Student: The target is a GGDEF domain-containing protein from an Elusimicrobiota bacterium.

Target sequence: MSIRREWFKRHLEILTQALGTVLGLKGRGEVQASIAALESALEKAFGMNGQLALAFPLEQFLSLALRGEKASPELLDALSRLFTEYAALLESSGRNSEAASARERAAALRAGL

Starting binder: SSEQQRLFRAVKKAERALGYELDKLQAHLDKVEALGLDDPAAREEKRRLKQKYDRAKDEYDAKFMELKAYVRRNQ

This is the structural model for those sequences.
Amino acid sequence: MSIRREWFKRHLEILTQALGTVLGLKGRGEVQASIAALESALEKAFGMNGQLALAFPLEQFLSLALRGEKASPELLDALSRLFTEYAALLESSGRNSEAASARERAAALRAGL
Amino acid sequence: SSEQQRLFRAVKKAERALGYELDKLQAHLDKVEALGLDDPAAREEKRRLKQKYDRAKDEYDAKFMELKAYVRRNQ
């Protein structure tokens, strides 16, 4: 397996695991723990927490996150789902401006599928 | 902002250099696998290419850190 394929596989695994963790925590009403899990996953995968990730325009975020590589449909779908959950969690915490940004990002990612 | 764009372009320049070194390293690893190479010359070439890759990665990380710091300051 090439170095680039291993890189993408690992990042997809990080995002998929984070989504599973978040859904479990969300089901128990643990909003802050869910946000922390999402922030940790973004930091681990891309070197950016959620606040920083949203501070970049979408095209810059993708360019930085993927190191200029083309995103697979699977990776784009995982990112879209992650930002969808992030938006819901931010809204639950009263962070509505950030929630709106995350929701817009999820929609833009989905449109790229 | 023009400063954010300058820093973003610096990251992209370092990223292209990193990609170039990664491509060279990958080509050597593919050759080693295809030909079953296990000699000291093949190991030394891997070491040299890994060093070039690691230096390019350090430069990329430094530029990315600069861009992130700028964005954090100017949120």

Tutor: Every structure and binding outcome here comes from computation rather than experiment.

Student: The first trial puts isoleucine in place of Glu15 and asparagine in place of Gly19, in the binder's first helix. Glu15 contacts target Arg67 and Gly68, while Gly19 grazes target Arg4. Should I worry about wrecking binding?

Tutor: No, binding is predicted to improve, and this becomes the working design. Ile15 still rests on target Arg67, whose backbone Asn19 hydrogen-bonds. That may outweigh the hydrogen bonds lost from position 15 to target Gly68 and from binder Lys12 to target Ser63.

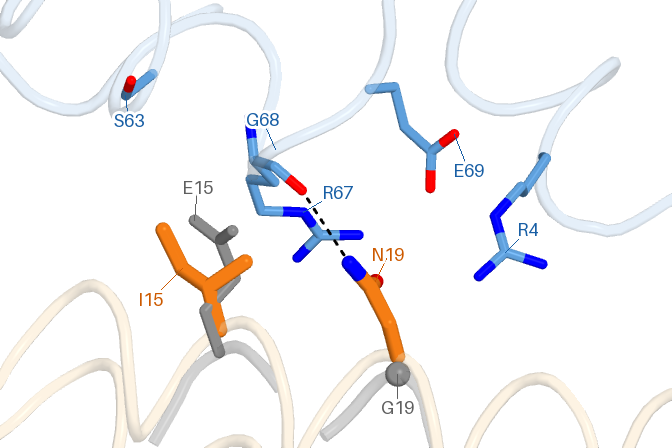
Isoleucine in place of Glu15 and asparagine in place of Gly19, with old side chains gray, new ones orange, and target residues, including Arg67 and Gly68, blue. Throughout, dashed lines are the polar contacts of just the one model drawn; the text counts only contacts that most of the models share.

Student: Asn19 now bonds to target Arg67, while the binder's second-helix Lys68 bonds to target Gly47's backbone and touches target Leu52. Is a variant with methionine in place of Asn19 and glutamine in place of Lys68 stronger?

Tutor: No, it is predicted to be far weaker. No reliable bound arrangement emerges, so blaming the loss of those backbone bonds is only a guess.

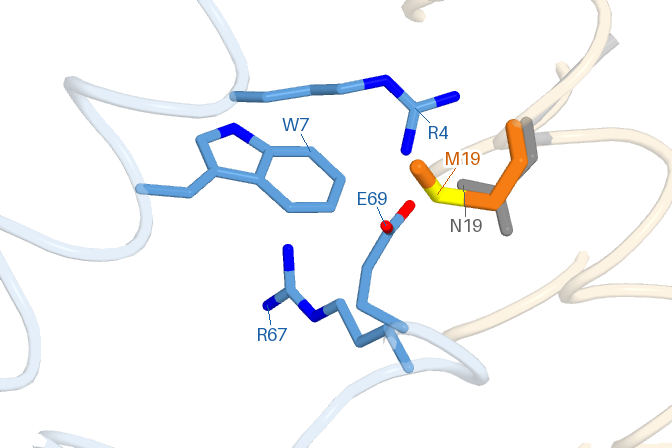
Methionine in place of Asn19, with target Arg4, Trp7, Arg67 and Glu69.

Student: In the binder's first helix, Leu25 rests on target Ile3 and Leu29 just brushes it. Should I expect a boost from phenylalanine in place of Leu25 and glutamine in place of Leu29?

Tutor: No, expect about the same binding, so neither is kept. Phe25 still meets target Ile3, while Gln29 has no lasting contact. Either hydrophobic residue may serve at 25.

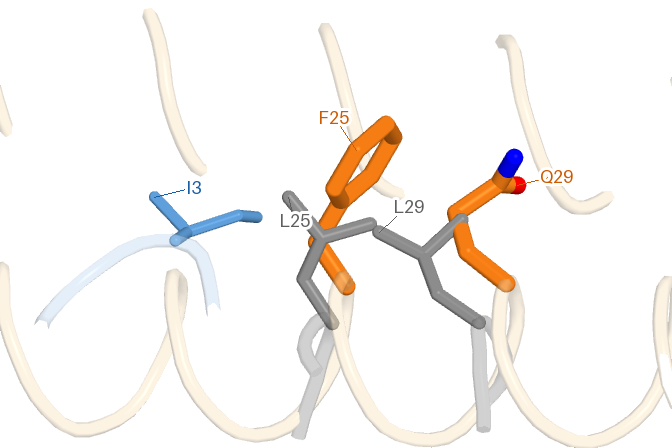
Phenylalanine in place of Leu25 and glutamine in place of Leu29, with target Ile3.

Student: Binder Leu18 lies against target Arg67, whose backbone Asn19 holds. What is your best estimate for tryptophan in place of Leu18 and proline in place of Asn19?

Tutor: Binding weakens greatly, by this prediction, and the binder cannot be placed with confidence. Proline may disrupt the first helix, or tryptophan may crowd the interface.

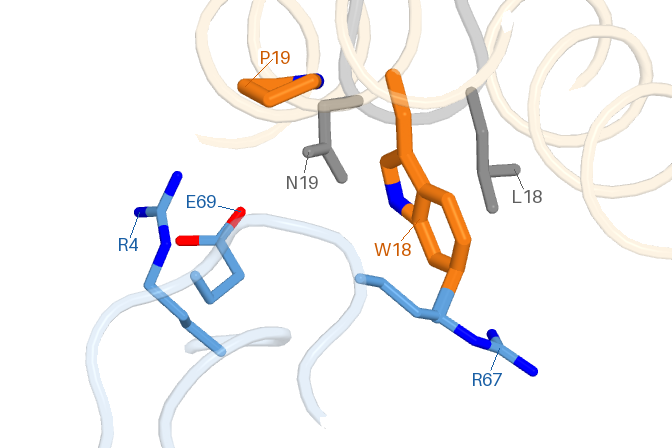
Tryptophan in place of Leu18 and proline in place of Asn19, with target Arg4, Arg67 and Glu69.

Student: The binder's first-helix Phe8 touches target Gln60, Ser63 and Leu64, and its second-helix Leu67 touches target Phe56 and Leu64. Should I worry about leucine in place of Phe8 and phenylalanine in place of Leu67?

Tutor: Yes, binding is predicted to worsen sharply. Leu8 loses target Ser63, Phe67 loses target Leu64, and binder Gln4 no longer bonds to target Gln60. Both replacements are hydrophobic, so shape probably matters here too.

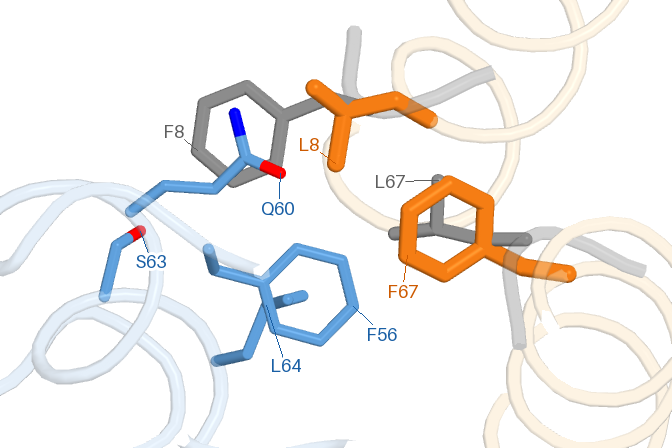
Leucine in place of Phe8 and phenylalanine in place of Leu67, with target Phe56, Gln60 and Leu64.

Student: Binder Leu18 leans on target Arg67, and Leu29 skims target Ile3. Does alanine in place of Leu18, with phenylalanine in place of Leu29, make a stronger binder?

Tutor: No, it is predicted to bind about as well, and the working design stays. Ala18 loses steady contact, while Phe29 reaches target Met1 and Ile3. The changes may cancel, or both may matter little.

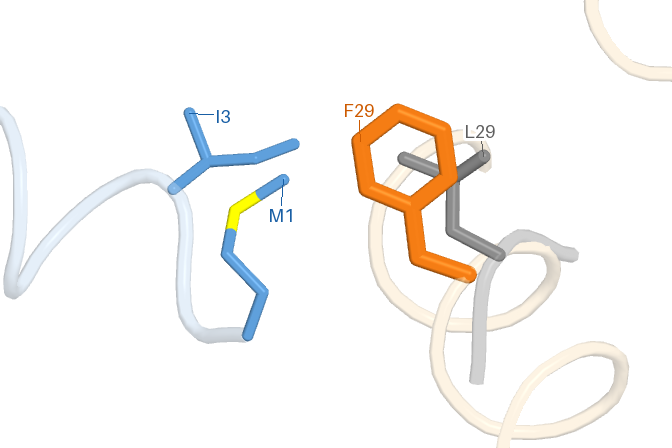
Phenylalanine in place of Leu29, with target Met1 and Ile3.

Student: Binder Ile15 touches target Arg67, and Lys68 engages target Gly47 and Leu52. Should I expect arginine in place of Ile15 and alanine in place of Lys68 to boost binding?

Tutor: No, expect a steep decline. Arg15 hydrogen-bonds to target Ser63 and Arg67, but Ala68 gives up the Gly47 bond and hardly reaches target Leu52. Binder Val11 and Asn19 lose contacts too. Those losses, or added positive charge beside target Arg67, could be responsible.

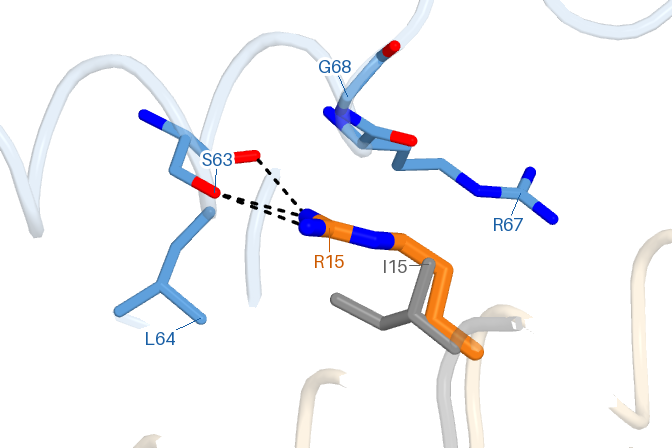
Arginine in place of Ile15, with target Ser63, Arg67 and Gly68.

Student: The binder's first-helix Gln4 hydrogen-bonds to target Gln60, and Phe8 covers target Gln60, Ser63 and Leu64. Would isoleucine in place of Gln4 and histidine in place of Phe8 strengthen, weaken or preserve binding?

Tutor: Weaken it, by the computed estimate. Ile4 finds no stable partner. His8 touches target Phe56 and bonds to Gln60 but leaves the target's Leu64, so reduced hydrophobic contact may contribute.

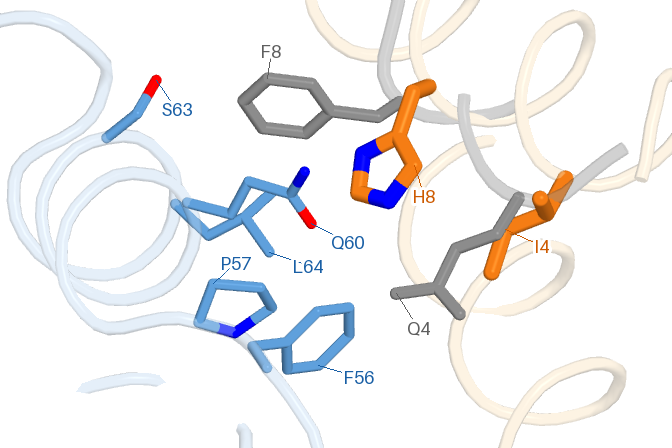
Isoleucine in place of Gln4 and histidine in place of Phe8, with target Phe56, Gln60 and Leu64.

Student: The binder's first-helix Leu22 sits against target Ile3 and Arg4, and its second-helix Arg72 against target Leu52. I'm worried about phenylalanine in place of both Leu22 and Arg72. Should I be?

Tutor: Yes, predicted binding worsens. Phe22 keeps only target Arg4, and Phe72 scarcely meets target Leu52. Rigid rings may fit less well than the original side chains.

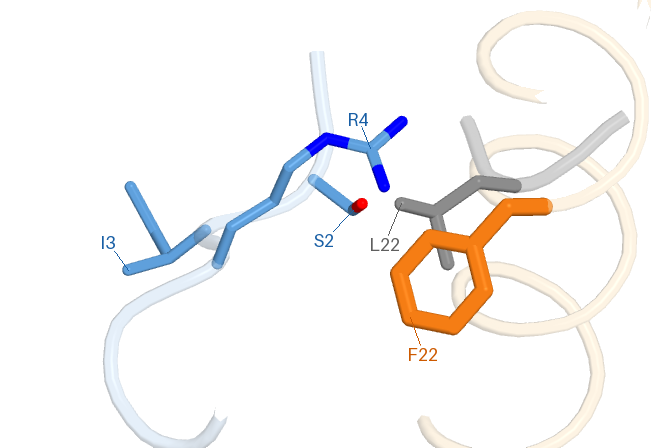
Phenylalanine in place of Leu22, with target Ser2, Ile3 and Arg4.

Student: Binder Phe8 and second-helix Phe64 both contact target Leu64. Is the variant with glutamine in place of Phe8 and leucine in place of Phe64 stronger?

Tutor: No, it is modelled as much weaker. Binder Leu64 still touches target Leu64, but Gln8 contacts only target Gln60, and binder Gln4 and Arg72 lose contacts. Gln8's new hydrogen bond apparently cannot make up for removing two aromatic rings.

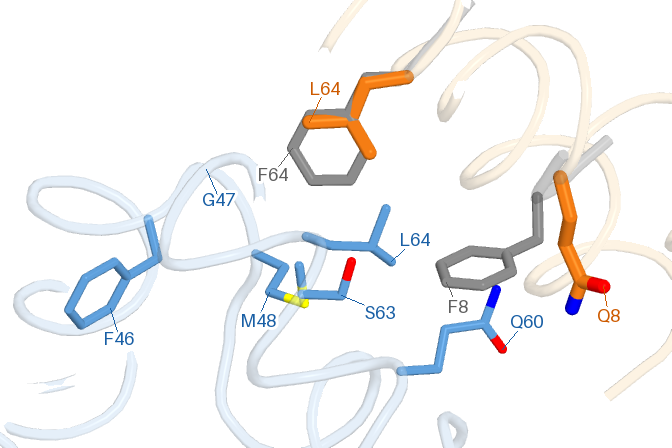
Glutamine in place of Phe8 and leucine in place of Phe64, with target Met48, Gln60 and Leu64.

Student: Binder Gln4 bonds to target Gln60, and Phe8 lies across target Gln60, Ser63 and Leu64. Should I expect a boost from tyrosine in place of both Gln4 and Phe8?

Tutor: Yes, a boost is predicted, and both join the working design. Tyr4 keeps the hydrogen bond and adds packing against target Phe56 and Gln60, while Tyr8 retains target Gln60 and Leu64. The added ring plausibly buries more surface.

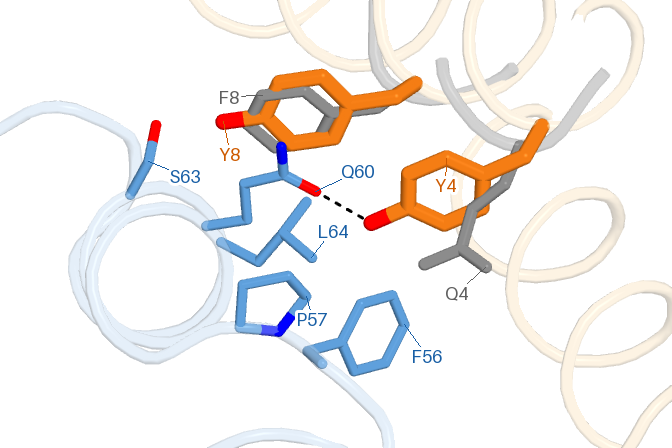
Tyrosine in place of both Gln4 and Phe8, with target Phe56, Gln60 and Leu64.

Student: Binder Tyr8 now touches target Gln60 and Leu64, and Leu22 spans target Ile3 and Arg4. What is your estimate for phenylalanine in place of Tyr8 and valine in place of Leu22?

Tutor: Binding weakens, by this prediction. Phe8 keeps the same partners, whereas the shorter Val22 loses target Arg4. That points toward position 22, although the trial doesn't separate the mutations.

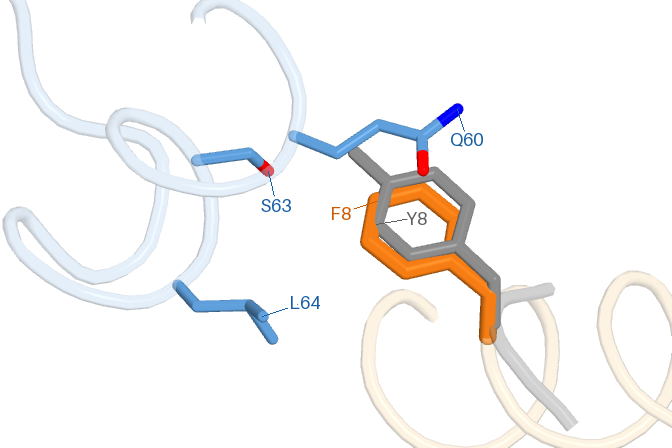
Phenylalanine in place of Tyr8, with target Gln60, Ser63 and Leu64.

Student: In the binder's second helix, Lys57 grazes target Arg67, while Tyr60 rests on it and bonds to target Leu64's backbone. Might glutamate in place of Lys57 and phenylalanine in place of Tyr60 wreck binding?

Tutor: No, they are expected to enhance it, and both enter the working design. Glu57 forms a salt bridge with target Arg67, against which Phe60 still rests, though the backbone bond is gone. Binder Gln26 and Glu33 also gain bonds to target Met1's backbone. Replacing a like charge with an opposite one probably helps.

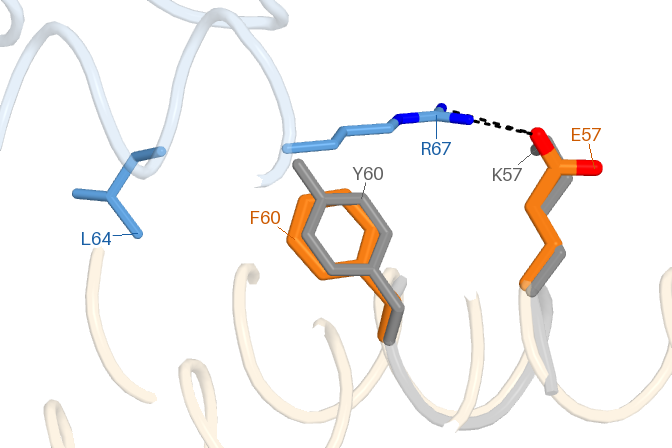
Glutamate in place of Lys57 and phenylalanine in place of Tyr60, with target Leu64 and Arg67.

Student: The binder's first-helix Val11 touches target Leu64, and Leu22 touches target Ile3 and Arg4. Does isoleucine in place of Val11, with glutamate in place of Leu22, give a stronger binder?

Tutor: No, a far weaker one is predicted. Ile11 keeps its partner, but Glu22 loses target Arg4 and sits near target Glu69, where the negative charges likely repel. Both bonds to target Met1 also disappear.

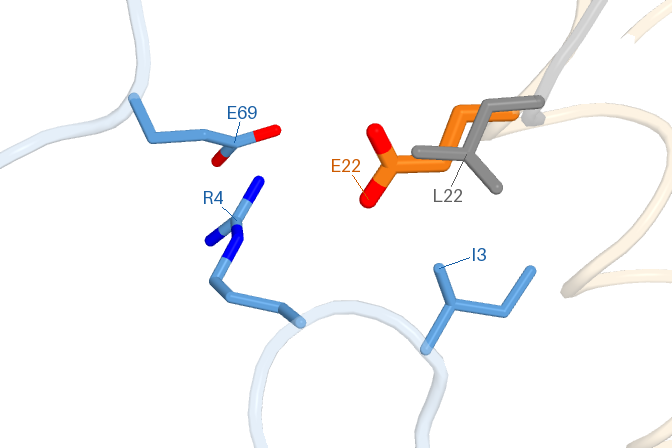
Glutamate in place of Leu22, with target Ile3, Arg4 and Glu69.

Student: Binder Tyr4 engages target Phe56 and Gln60, and Asn19 the backbone of target Arg67. Should I expect a boost from histidine in place of Tyr4 and lysine in place of Asn19?

Tutor: No, expect little change, and neither is kept. His4 preserves the packing with target Phe56 and the bond to target Gln60, while Lys19 bonds to target Gly68's backbone. Each seems to do a comparable job.

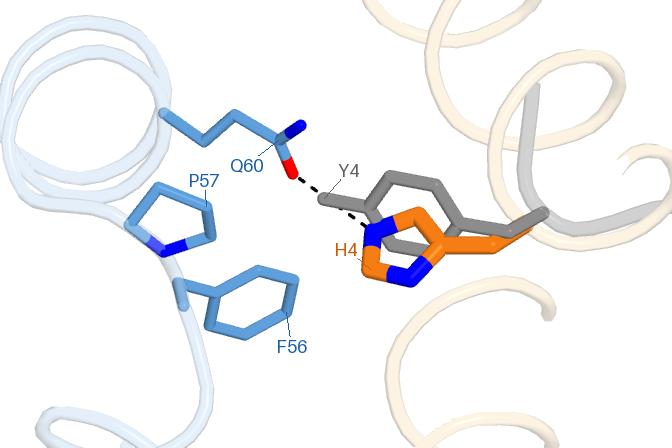
Histidine in place of Tyr4, with target Phe56, Pro57 and Gln60.

Student: With binder Tyr4 on target Phe56 and Gln60, and Ile15 on target Arg67, would threonine in place of Tyr4 and glutamine in place of Ile15 strengthen, weaken or preserve binding?

Tutor: Weaken it, as modelled. Thr4 makes no persistent contact, and binder Glu33 loses target Met1. Gln15 adds hydrogen bonds to target Ser63 and Gly68, but polar groups must shed water to form them, so they may not repay the lost packing.

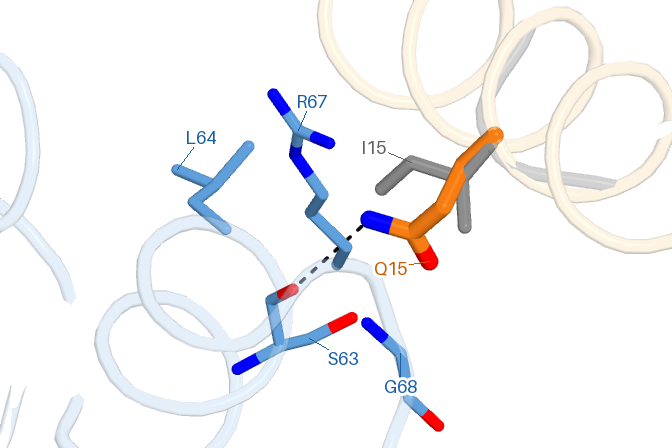
Glutamine in place of Ile15, with target Ser63, Arg67 and Gly68.

Student: Binder Leu25 meets target Ile3, and Leu67 meets target Phe56 and Leu64. Should phenylalanine in place of Leu25 and tyrosine in place of Leu67 worry me?

Tutor: Yes, binding is predicted to worsen. Both keep their partners, and Tyr67 adds a bond to target Gln60, but binder Tyr4 and Arg72 lose their packing. Since Phe25 is tolerated in an earlier pair, I suspect the bulkier Tyr67 displaces its neighbors.

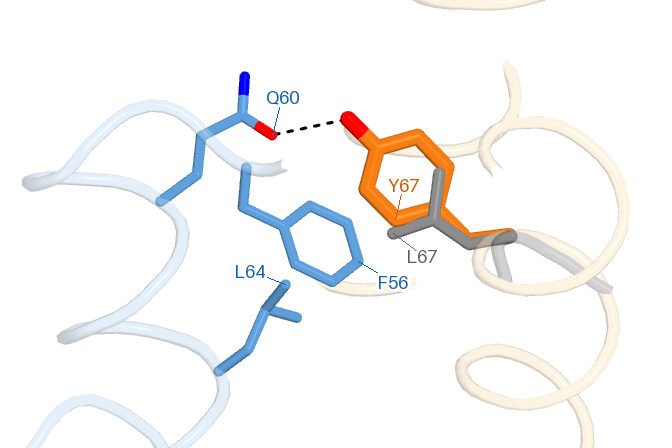
Tyrosine in place of Leu67, with target Phe56, Gln60 and Leu64.

Student: Binder Glu57 pairs with target Arg67, and Gln75, in the terminal loop, brushes target Gln51, Leu52 and Ala55. Should I expect a boost from aspartate in place of Glu57 and leucine in place of Gln75?

Tutor: No, expect much the same binding, so the working design stands. Asp57 keeps the salt bridge, suggesting that charge matters more than length there. Leu75 settles against target Gln51 without evident benefit.

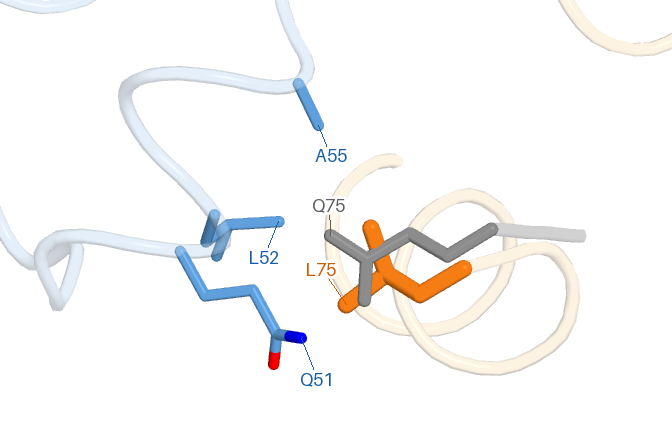
Leucine in place of Gln75, with target Gln51, Leu52 and Ala55.

Student: Which design is best overall?

Tutor: The one carrying Tyr4, Tyr8, Ile15, Asn19, Glu57 and Phe60. It is predicted to bind far better than the start, with a confidently modelled interface.

Final sequence: SSEYQRLYRAVKKAIRALNYELDKLQAHLDKVEALGLDDPAAREEKRRLKQKYDRAEDEFDAKFMELKAYVRRNQ

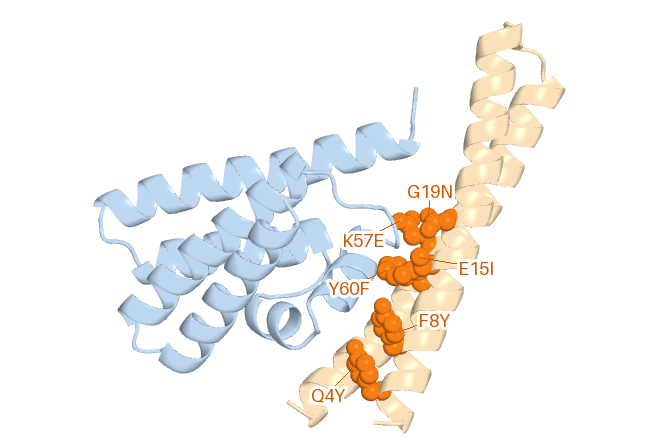
The final complex, with the target pale blue, the binder pale orange, and side chains that differ from the start as orange spheres.

Student: What does this target want from a binder?

Tutor: The mutations come in pairs, so individual roles are inferences. Around target Phe56, Gln60 and Leu64, the predictions favor a hydrogen-bonding ring at binder position 4, tyrosine or histidine, and tyrosine or perhaps phenylalanine at 8. The binder's hydrophobic Val11, Phe64, Leu67 and Val71 complete that patch, with Lys68 reaching target Gly47's backbone nearby.

Around target Arg67, they favor a negative charge at binder position 57, nonpolar packing from 15 and 60, and a side chain at 19 that donates a hydrogen bond to the target loop's backbone. At the target's N-terminus, they favor binder Leu22 spanning target Ile3 and Arg4, with Asp23 supplying a salt bridge and Gln26 and Glu33 bonding to the target's backbone.

Binder positions 18, 25, 29 and 75 look more forgiving. The predictions argue against proline at 19, glutamate or a different size at 22, aromatic rings at 67, smaller residues at 8 and a shortened Lys68. They also disfavor gaining hydrogen bonds at the expense of existing packing.